Researcher: The target is uroporphyrin-III methyltransferase, or possibly one domain of it: MNHATSSHPHSATPPGGTAHRVEGAAGPIFLRRVYEDPTPEDGARVLVDRLWPRGVSKERAHLTLWLKDIAPSTELREWFGHDPARWEGFQQRYKAEVAQNPDAMAQLVALARKGPVTLLFGARNTTENEAVVLAQLLQAACHTP

The starting design is a 66-residue minibinder: QNAGGAGLRELSPDELDRLARKIARRYLPPESREKFLRGYSVEFLMIAYPMSAEEARAFIAEPDEQ

A model of the two together, with the target as the first chain:
């Protein structure tokens, strides 16, 4: 339980963005690596990677939904390669990909209106990955009826 | 209609179309652009690209130098 849960584990204010309750959302939105153990505060657990994480069983993941259609395209993911110099470009490109997939976003919004949602991702870089972008978009989408 | 910095809601339909096409050209591969242009909503554009009308017009005017 070291760094993953140490600093200010306030469910309402995770470092990756604004996790405040917004109108239309019944709970906060969290970000967590899929390799970390589930917690009671997780609510709906949604995996947003296109590929299944190695070494994680379906039973251990406790997923509500594997929403692989919302993951970045393979081309975008490979171009980004978690290169910090490409983070701004990645965000812009991924936002466009999500905007053209309103059905996938609607599934996330529906879950967020029922309670907390935890977006699960495999990337080791916990601050520059698709789940960070998606959490921001989901927060904003739940604010708009 | 609000004249202040109400964001993309201040853009004309033509300006919104230009914005969406600019986003598609800047950020999407050619094969994804048609689906984006048919499927996006203004609400999702406002969410994904929060900008003032002035910023949007400037973005539309930028050359495509990627």

Where is the site?

Modeller: It is a mostly helical surface, taking in much of the target's stretch from Gln92 to Met105, along with Arg113, Leu137, Ala140, Ala141 and the loop residues Thr144 and Pro145. All structures and binding outcomes here are computed predictions, not measurements. The starting design has no reliable placement on the target.

Researcher: What does mutating the binder's glutamate 43 to arginine do?

Modeller: It is predicted to strengthen binding greatly, and this variant becomes the running best. The binder now has a defined pose, with Arg43, in its fourth helix, resting against the target's Thr144 and hydrogen bonding to the backbone of Ala141, Thr144 and Pro145. Arginine's reach and hydrogen bond donors may suit that backbone, despite the like charge of the target's Arg113 nearby.

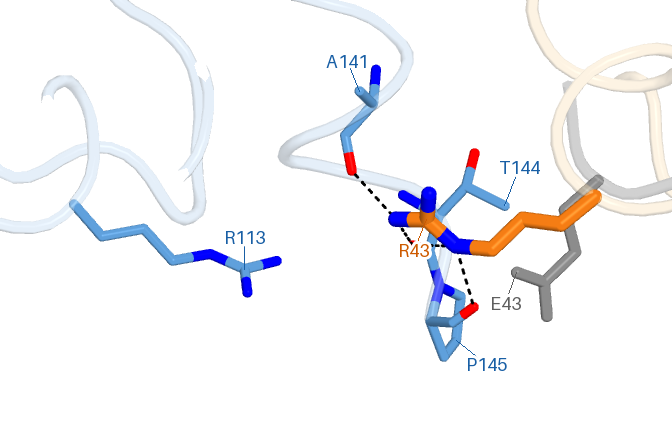
Glutamate 43 to arginine, with the old side chain gray, the new one orange, and target residues Arg113, Ala141, Thr144 and Pro145 blue. In every panel, a dashed line is a polar contact in that particular model; a bond that most other predictions lack is treated as absent in the text.

Researcher: And isoleucine 47 to valine, in the same helix?

Modeller: Predicted affinity decreases sharply, so isoleucine stays. Ile47 lies against the target's Leu137, Ala140, Ala141 and Thr144. The shorter valine loses Thr144, and elsewhere a backbone hydrogen bond from binder Ser32 to target Gln100 disappears. This largely nonpolar patch seems to need isoleucine's extra reach.

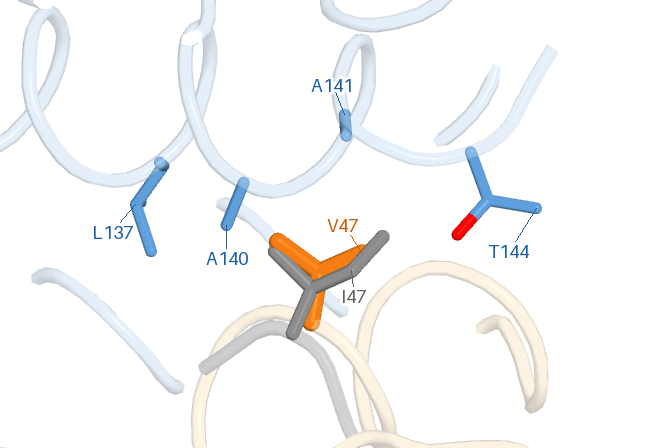
Isoleucine 47 to valine, beside target Leu137, Ala140, Ala141 and Thr144.

Researcher: What about leucine 28 to tyrosine, in a binder loop?

Modeller: That variant is predicted to bind far worse. Leu28 touches the target's Ala96, Glu97 and Gln100, whereas with tyrosine the binder cannot be placed reliably. The larger, rigid ring may not fit against that helix.

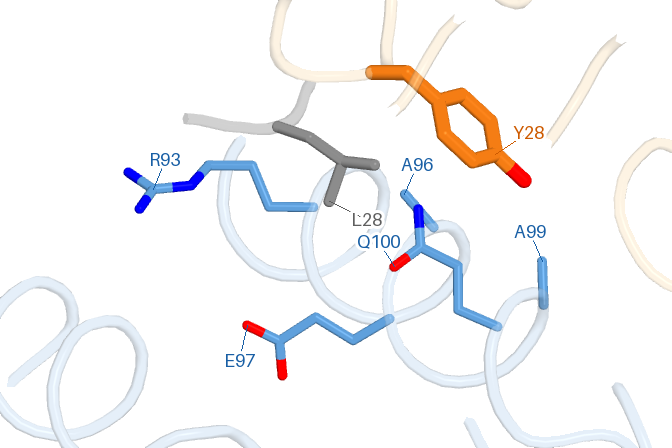
Leucine 28 to tyrosine, near target Ala96, Glu97 and Gln100.

Researcher: Alanine 48 to valine, in the fourth helix?

Modeller: It is predicted to be very damaging. Ala48 sits against the target's Lys95 and makes a backbone hydrogen bond to it. Valine leaves the pose uncertain, perhaps because so close an approach has no room for a branched side chain.

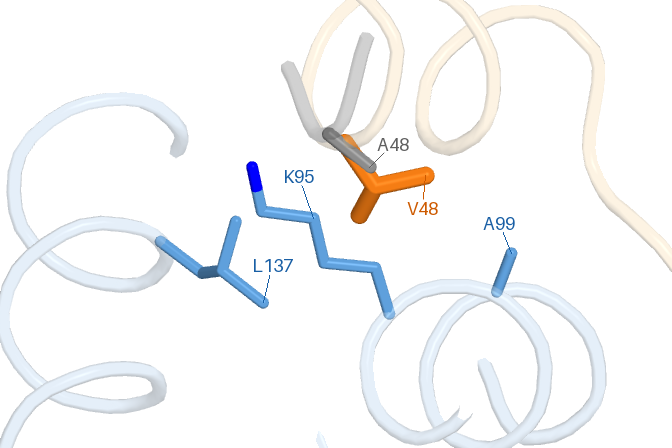
Alanine 48 to valine, with target Lys95, Ala99 and Leu137.

Researcher: How does isoleucine 47 to arginine fare?

Modeller: The variant is predicted to bind much more weakly, and no dependable pose emerges. Isoleucine covers the target's Leu137, Ala140 and Ala141, nonpolar side chains that probably offer little compensation for burying a charge.

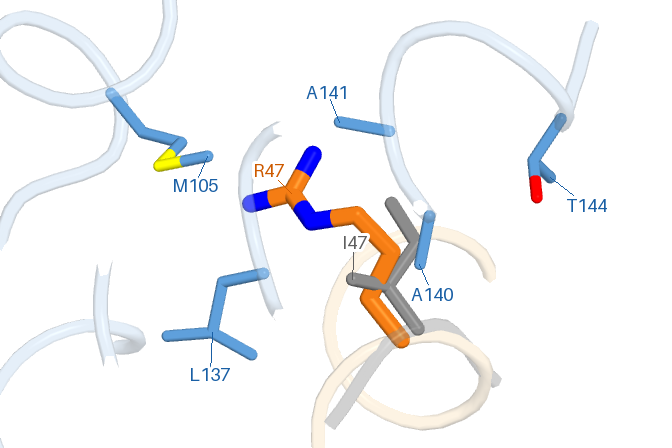
Isoleucine 47 to arginine, overlaid on the earlier pose, with target Leu137, Ala140, Ala141 and Thr144.

Researcher: And glycine 39 to serine, in the third helix?

Modeller: This is predicted to be advantageous, and the running best now carries both Ser39 and Arg43. Glycine makes no consistent contact, while serine meets the target's Gln100 and Pro102. A small side chain may fill a gap there, and replacing flexible glycine may also steady the helix.

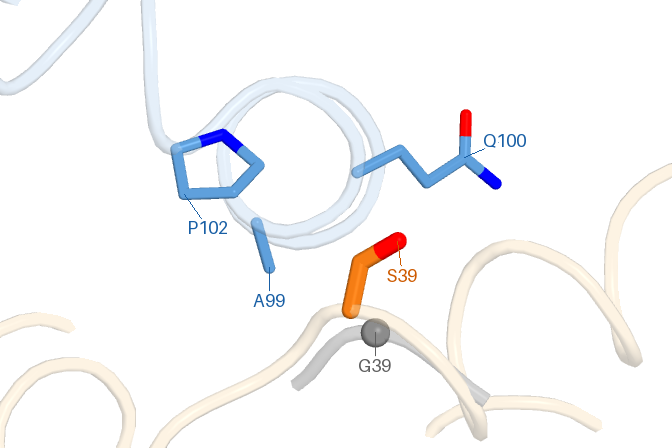
Glycine 39 to serine, beside target Ala99, Gln100 and Pro102.

Researcher: What happens with tyrosine 27 to glutamine, in the second helix?

Modeller: It is predicted to weaken binding greatly. Tyr27 leans on the target's Gln92 and Arg93, and with glutamine the binder has no clear placement. The broad ring probably gives those long side chains a surface that glutamine cannot.

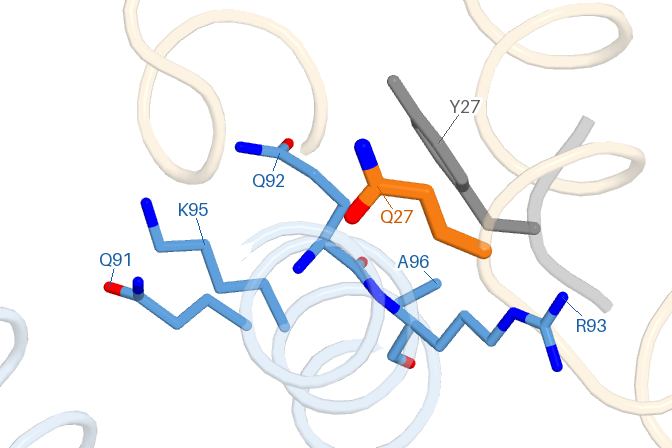
Tyrosine 27 to glutamine, overlaid on the earlier pose, near target Gln92 and Arg93.

Researcher: Phenylalanine 36 to tyrosine, in the third helix?

Modeller: Predicted affinity decreases steeply. Phe36 nestles against the target's Ala96, Ala99 and Gln100. Tyrosine loses Ala96, and binder Ser32 loses its hydrogen bond to Gln100. The added hydroxyl may push the ring out of a snug fit.

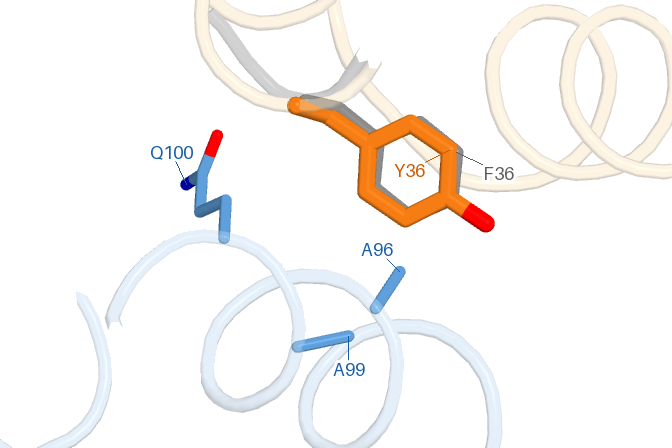
Phenylalanine 36 to tyrosine, with target Ala96, Ala99 and Gln100.

Researcher: And tyrosine 49 to phenylalanine, in the loop after the fourth helix?

Modeller: That is predicted to bind far worse. Tyr49 touches the target's Gln92 and Lys95 and hydrogen bonds to the backbone of Gln92 and Ala96. Phenylalanine touches all these residues but lacks the hydroxyl for those bonds. Elsewhere, binder Ser41 gains contact with target Ala99 and Pro102, and binder Phe44 with Pro102, while binder Ser32, Lys35 and Phe36 lose contacts at Gln100 or Ala99. The hydroxyl may therefore help hold the whole binder in register.

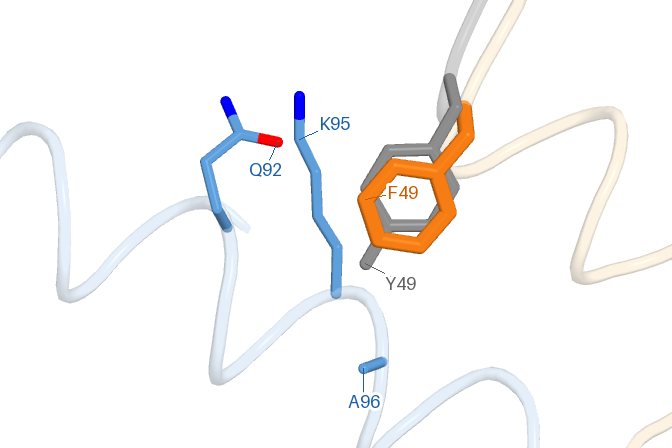
Tyrosine 49 to phenylalanine, beside target Gln92, Lys95 and Ala96.

Researcher: What about phenylalanine 36 to leucine?

Modeller: The mutation is predicted to be highly damaging. Leucine keeps the target's Ala99 and Gln100, adding a backbone hydrogen bond to the latter, but loses Ala96, which binder Tyr49 now rests against. The binder also loses the Ser32 and Ser39 contacts with Gln100, and Ala48's hydrogen bond to Lys95. Both leucine and tyrosine give up Ala96, suggesting that phenylalanine's exact shape matters.

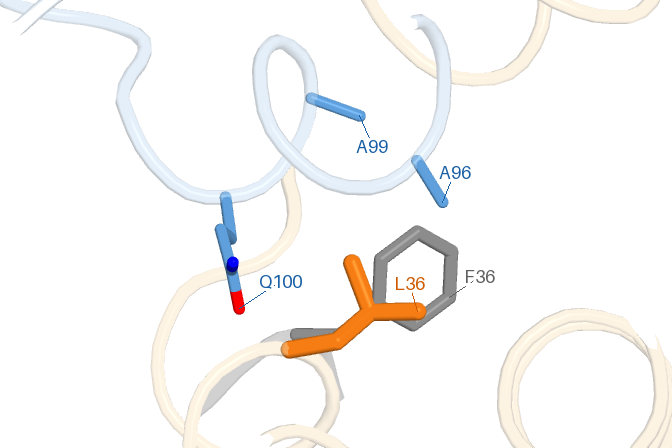
Phenylalanine 36 to leucine, with target Ala96, Ala99 and Gln100.

Researcher: Tyrosine 49 to histidine?

Modeller: This variant is predicted to bind much more weakly, with no settled pose. Histidine can form hydrogen bonds, but it is probably too short to reach the target backbone at Gln92 and Ala96 as tyrosine does.

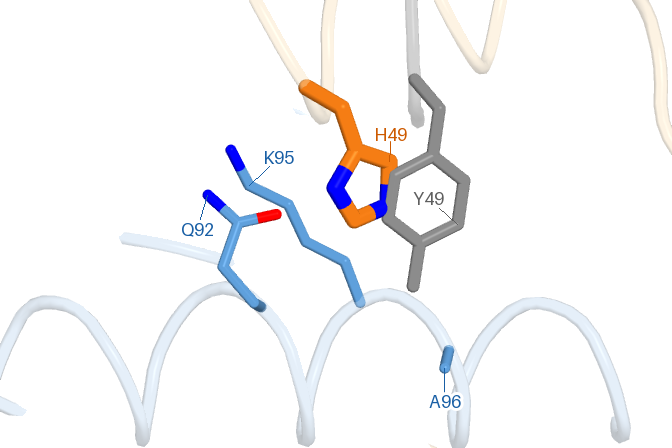
Tyrosine 49 to histidine, near target Gln92, Lys95 and Ala96.

Researcher: How about arginine 43 to proline?

Modeller: It is predicted to be tolerated, with binding about unchanged, so the running best keeps arginine. Proline has no lasting contact with the target, giving up the hydrogen bonds to Ala141, Thr144 and Pro145. Those bonds appear dispensable in this design.

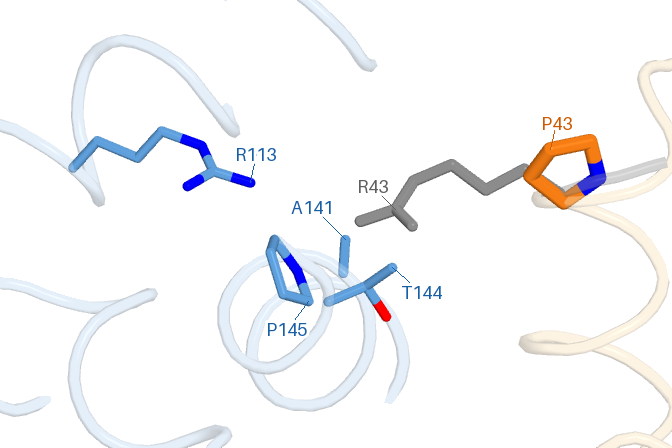
Arginine 43 to proline, with target Arg113, Ala141, Thr144 and Pro145.

Researcher: And arginine 43 to glutamate, the starting residue?

Modeller: Predicted affinity is about the same, and arginine again stays. Glutamate also drops those hydrogen bonds and makes no regular contact. This variant differs from the start only by Ser39, which suggests that serine can support the interface without arginine. The contacts do not explain why arginine matters so much more alongside Gly39.

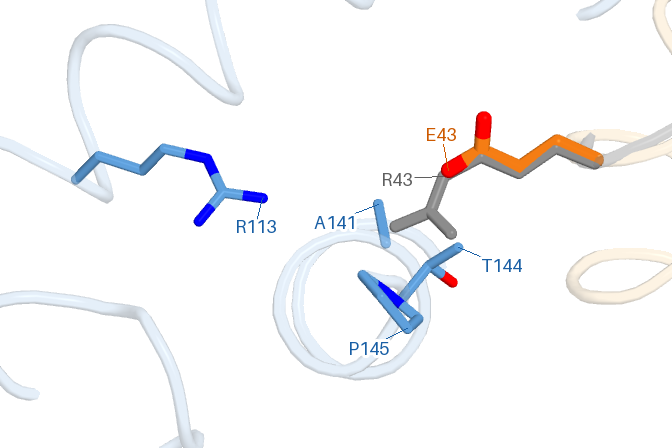
Arginine 43 to glutamate, with target Arg113, Ala141, Thr144 and Pro145.

Researcher: What does lysine 35 to tyrosine do, in the third helix?

Modeller: It is predicted to weaken binding severely. Lys35 lies along the target's Gln100, and with tyrosine the binder's position becomes uncertain. A stiff ring may fail to fit where a flexible chain can, or the lost charge may matter.

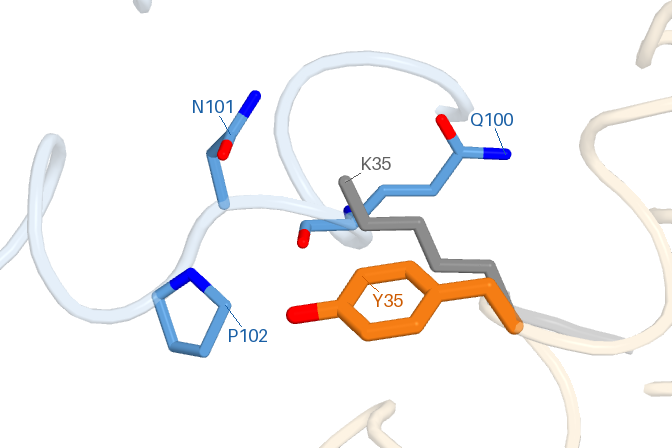
Lysine 35 to tyrosine, overlaid on the earlier pose, with target Gln100, Asn101 and Pro102.

Researcher: Serine 39 to tryptophan?

Modeller: The variant is predicted to bind far worse, and it lacks a trustworthy pose. The space serine occupies beside the target's Gln100 and Pro102 is probably too small for tryptophan.

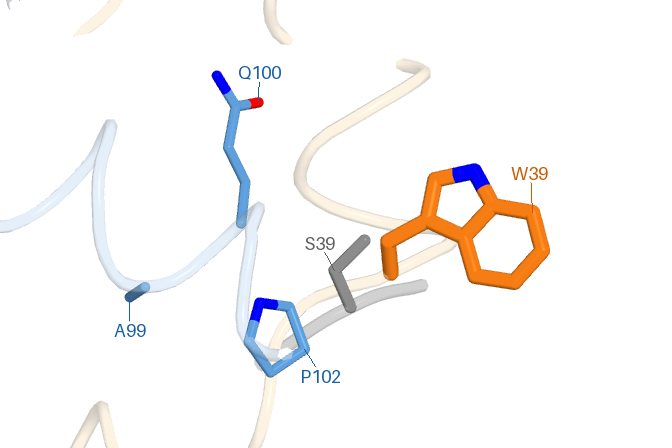
Serine 39 to tryptophan, beside target Ala99, Gln100 and Pro102.

Researcher: And lysine 35 to phenylalanine?

Modeller: Predicted affinity decreases greatly. Where lysine meets the target's Gln100, phenylalanine leaves no dependable pose. Tyrosine behaves alike, so the likely cause is the ring or the missing charge rather than the hydroxyl.

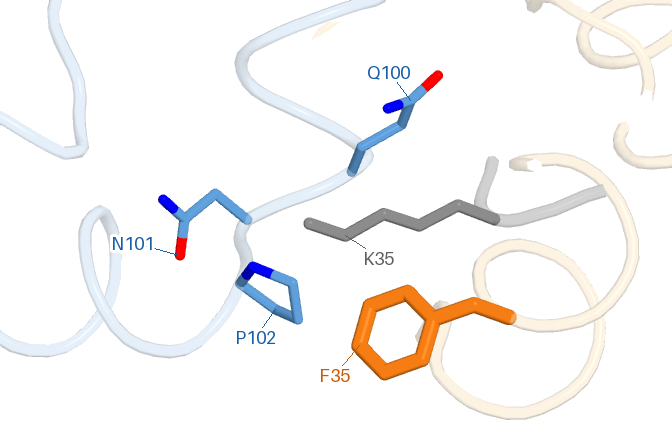
Lysine 35 to phenylalanine, near target Gln100, Asn101 and Pro102.

Researcher: Which design is best overall?

Modeller: The one combining glutamate 43 to arginine with glycine 39 to serine. It has a confidently modelled interface and is predicted to bind far more tightly than the start: QNAGGAGLRELSPDELDRLARKIARRYLPPESREKFLRSYSVRFLMIAYPMSAEEARAFIAEPDEQ

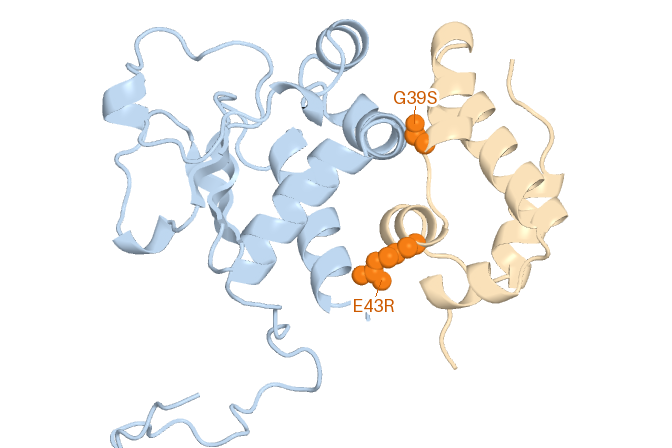
The final complex, with the target pale blue, the binder pale orange and the mutated side chains as orange spheres.

Researcher: What does this target want from a binder?

Modeller: The predictions favor closely fitted nonpolar side chains: Leu28 and Phe36 around the target's Ala96, and Ile47 on its Leu137, Ala140 and Ala141. Binder Phe44 bridges target Val98, Ala99 and Leu137, though no variant tests it. Near the target's Gln92 they favor tyrosines at binder positions 27 and 49, the first apparently for its ring and the second for a hydroxyl that reaches the target backbone.

They also favor small residues at close approaches, serine at 39 and alanine at 48, and lysine at 35. With Ser39 present, position 43 accepts arginine, glutamate or proline. They argue against extra bulk at 28, 39 or 48, aromatic rings at 35, a shorter or charged residue at 47, and even conservative swaps at 36 and 49.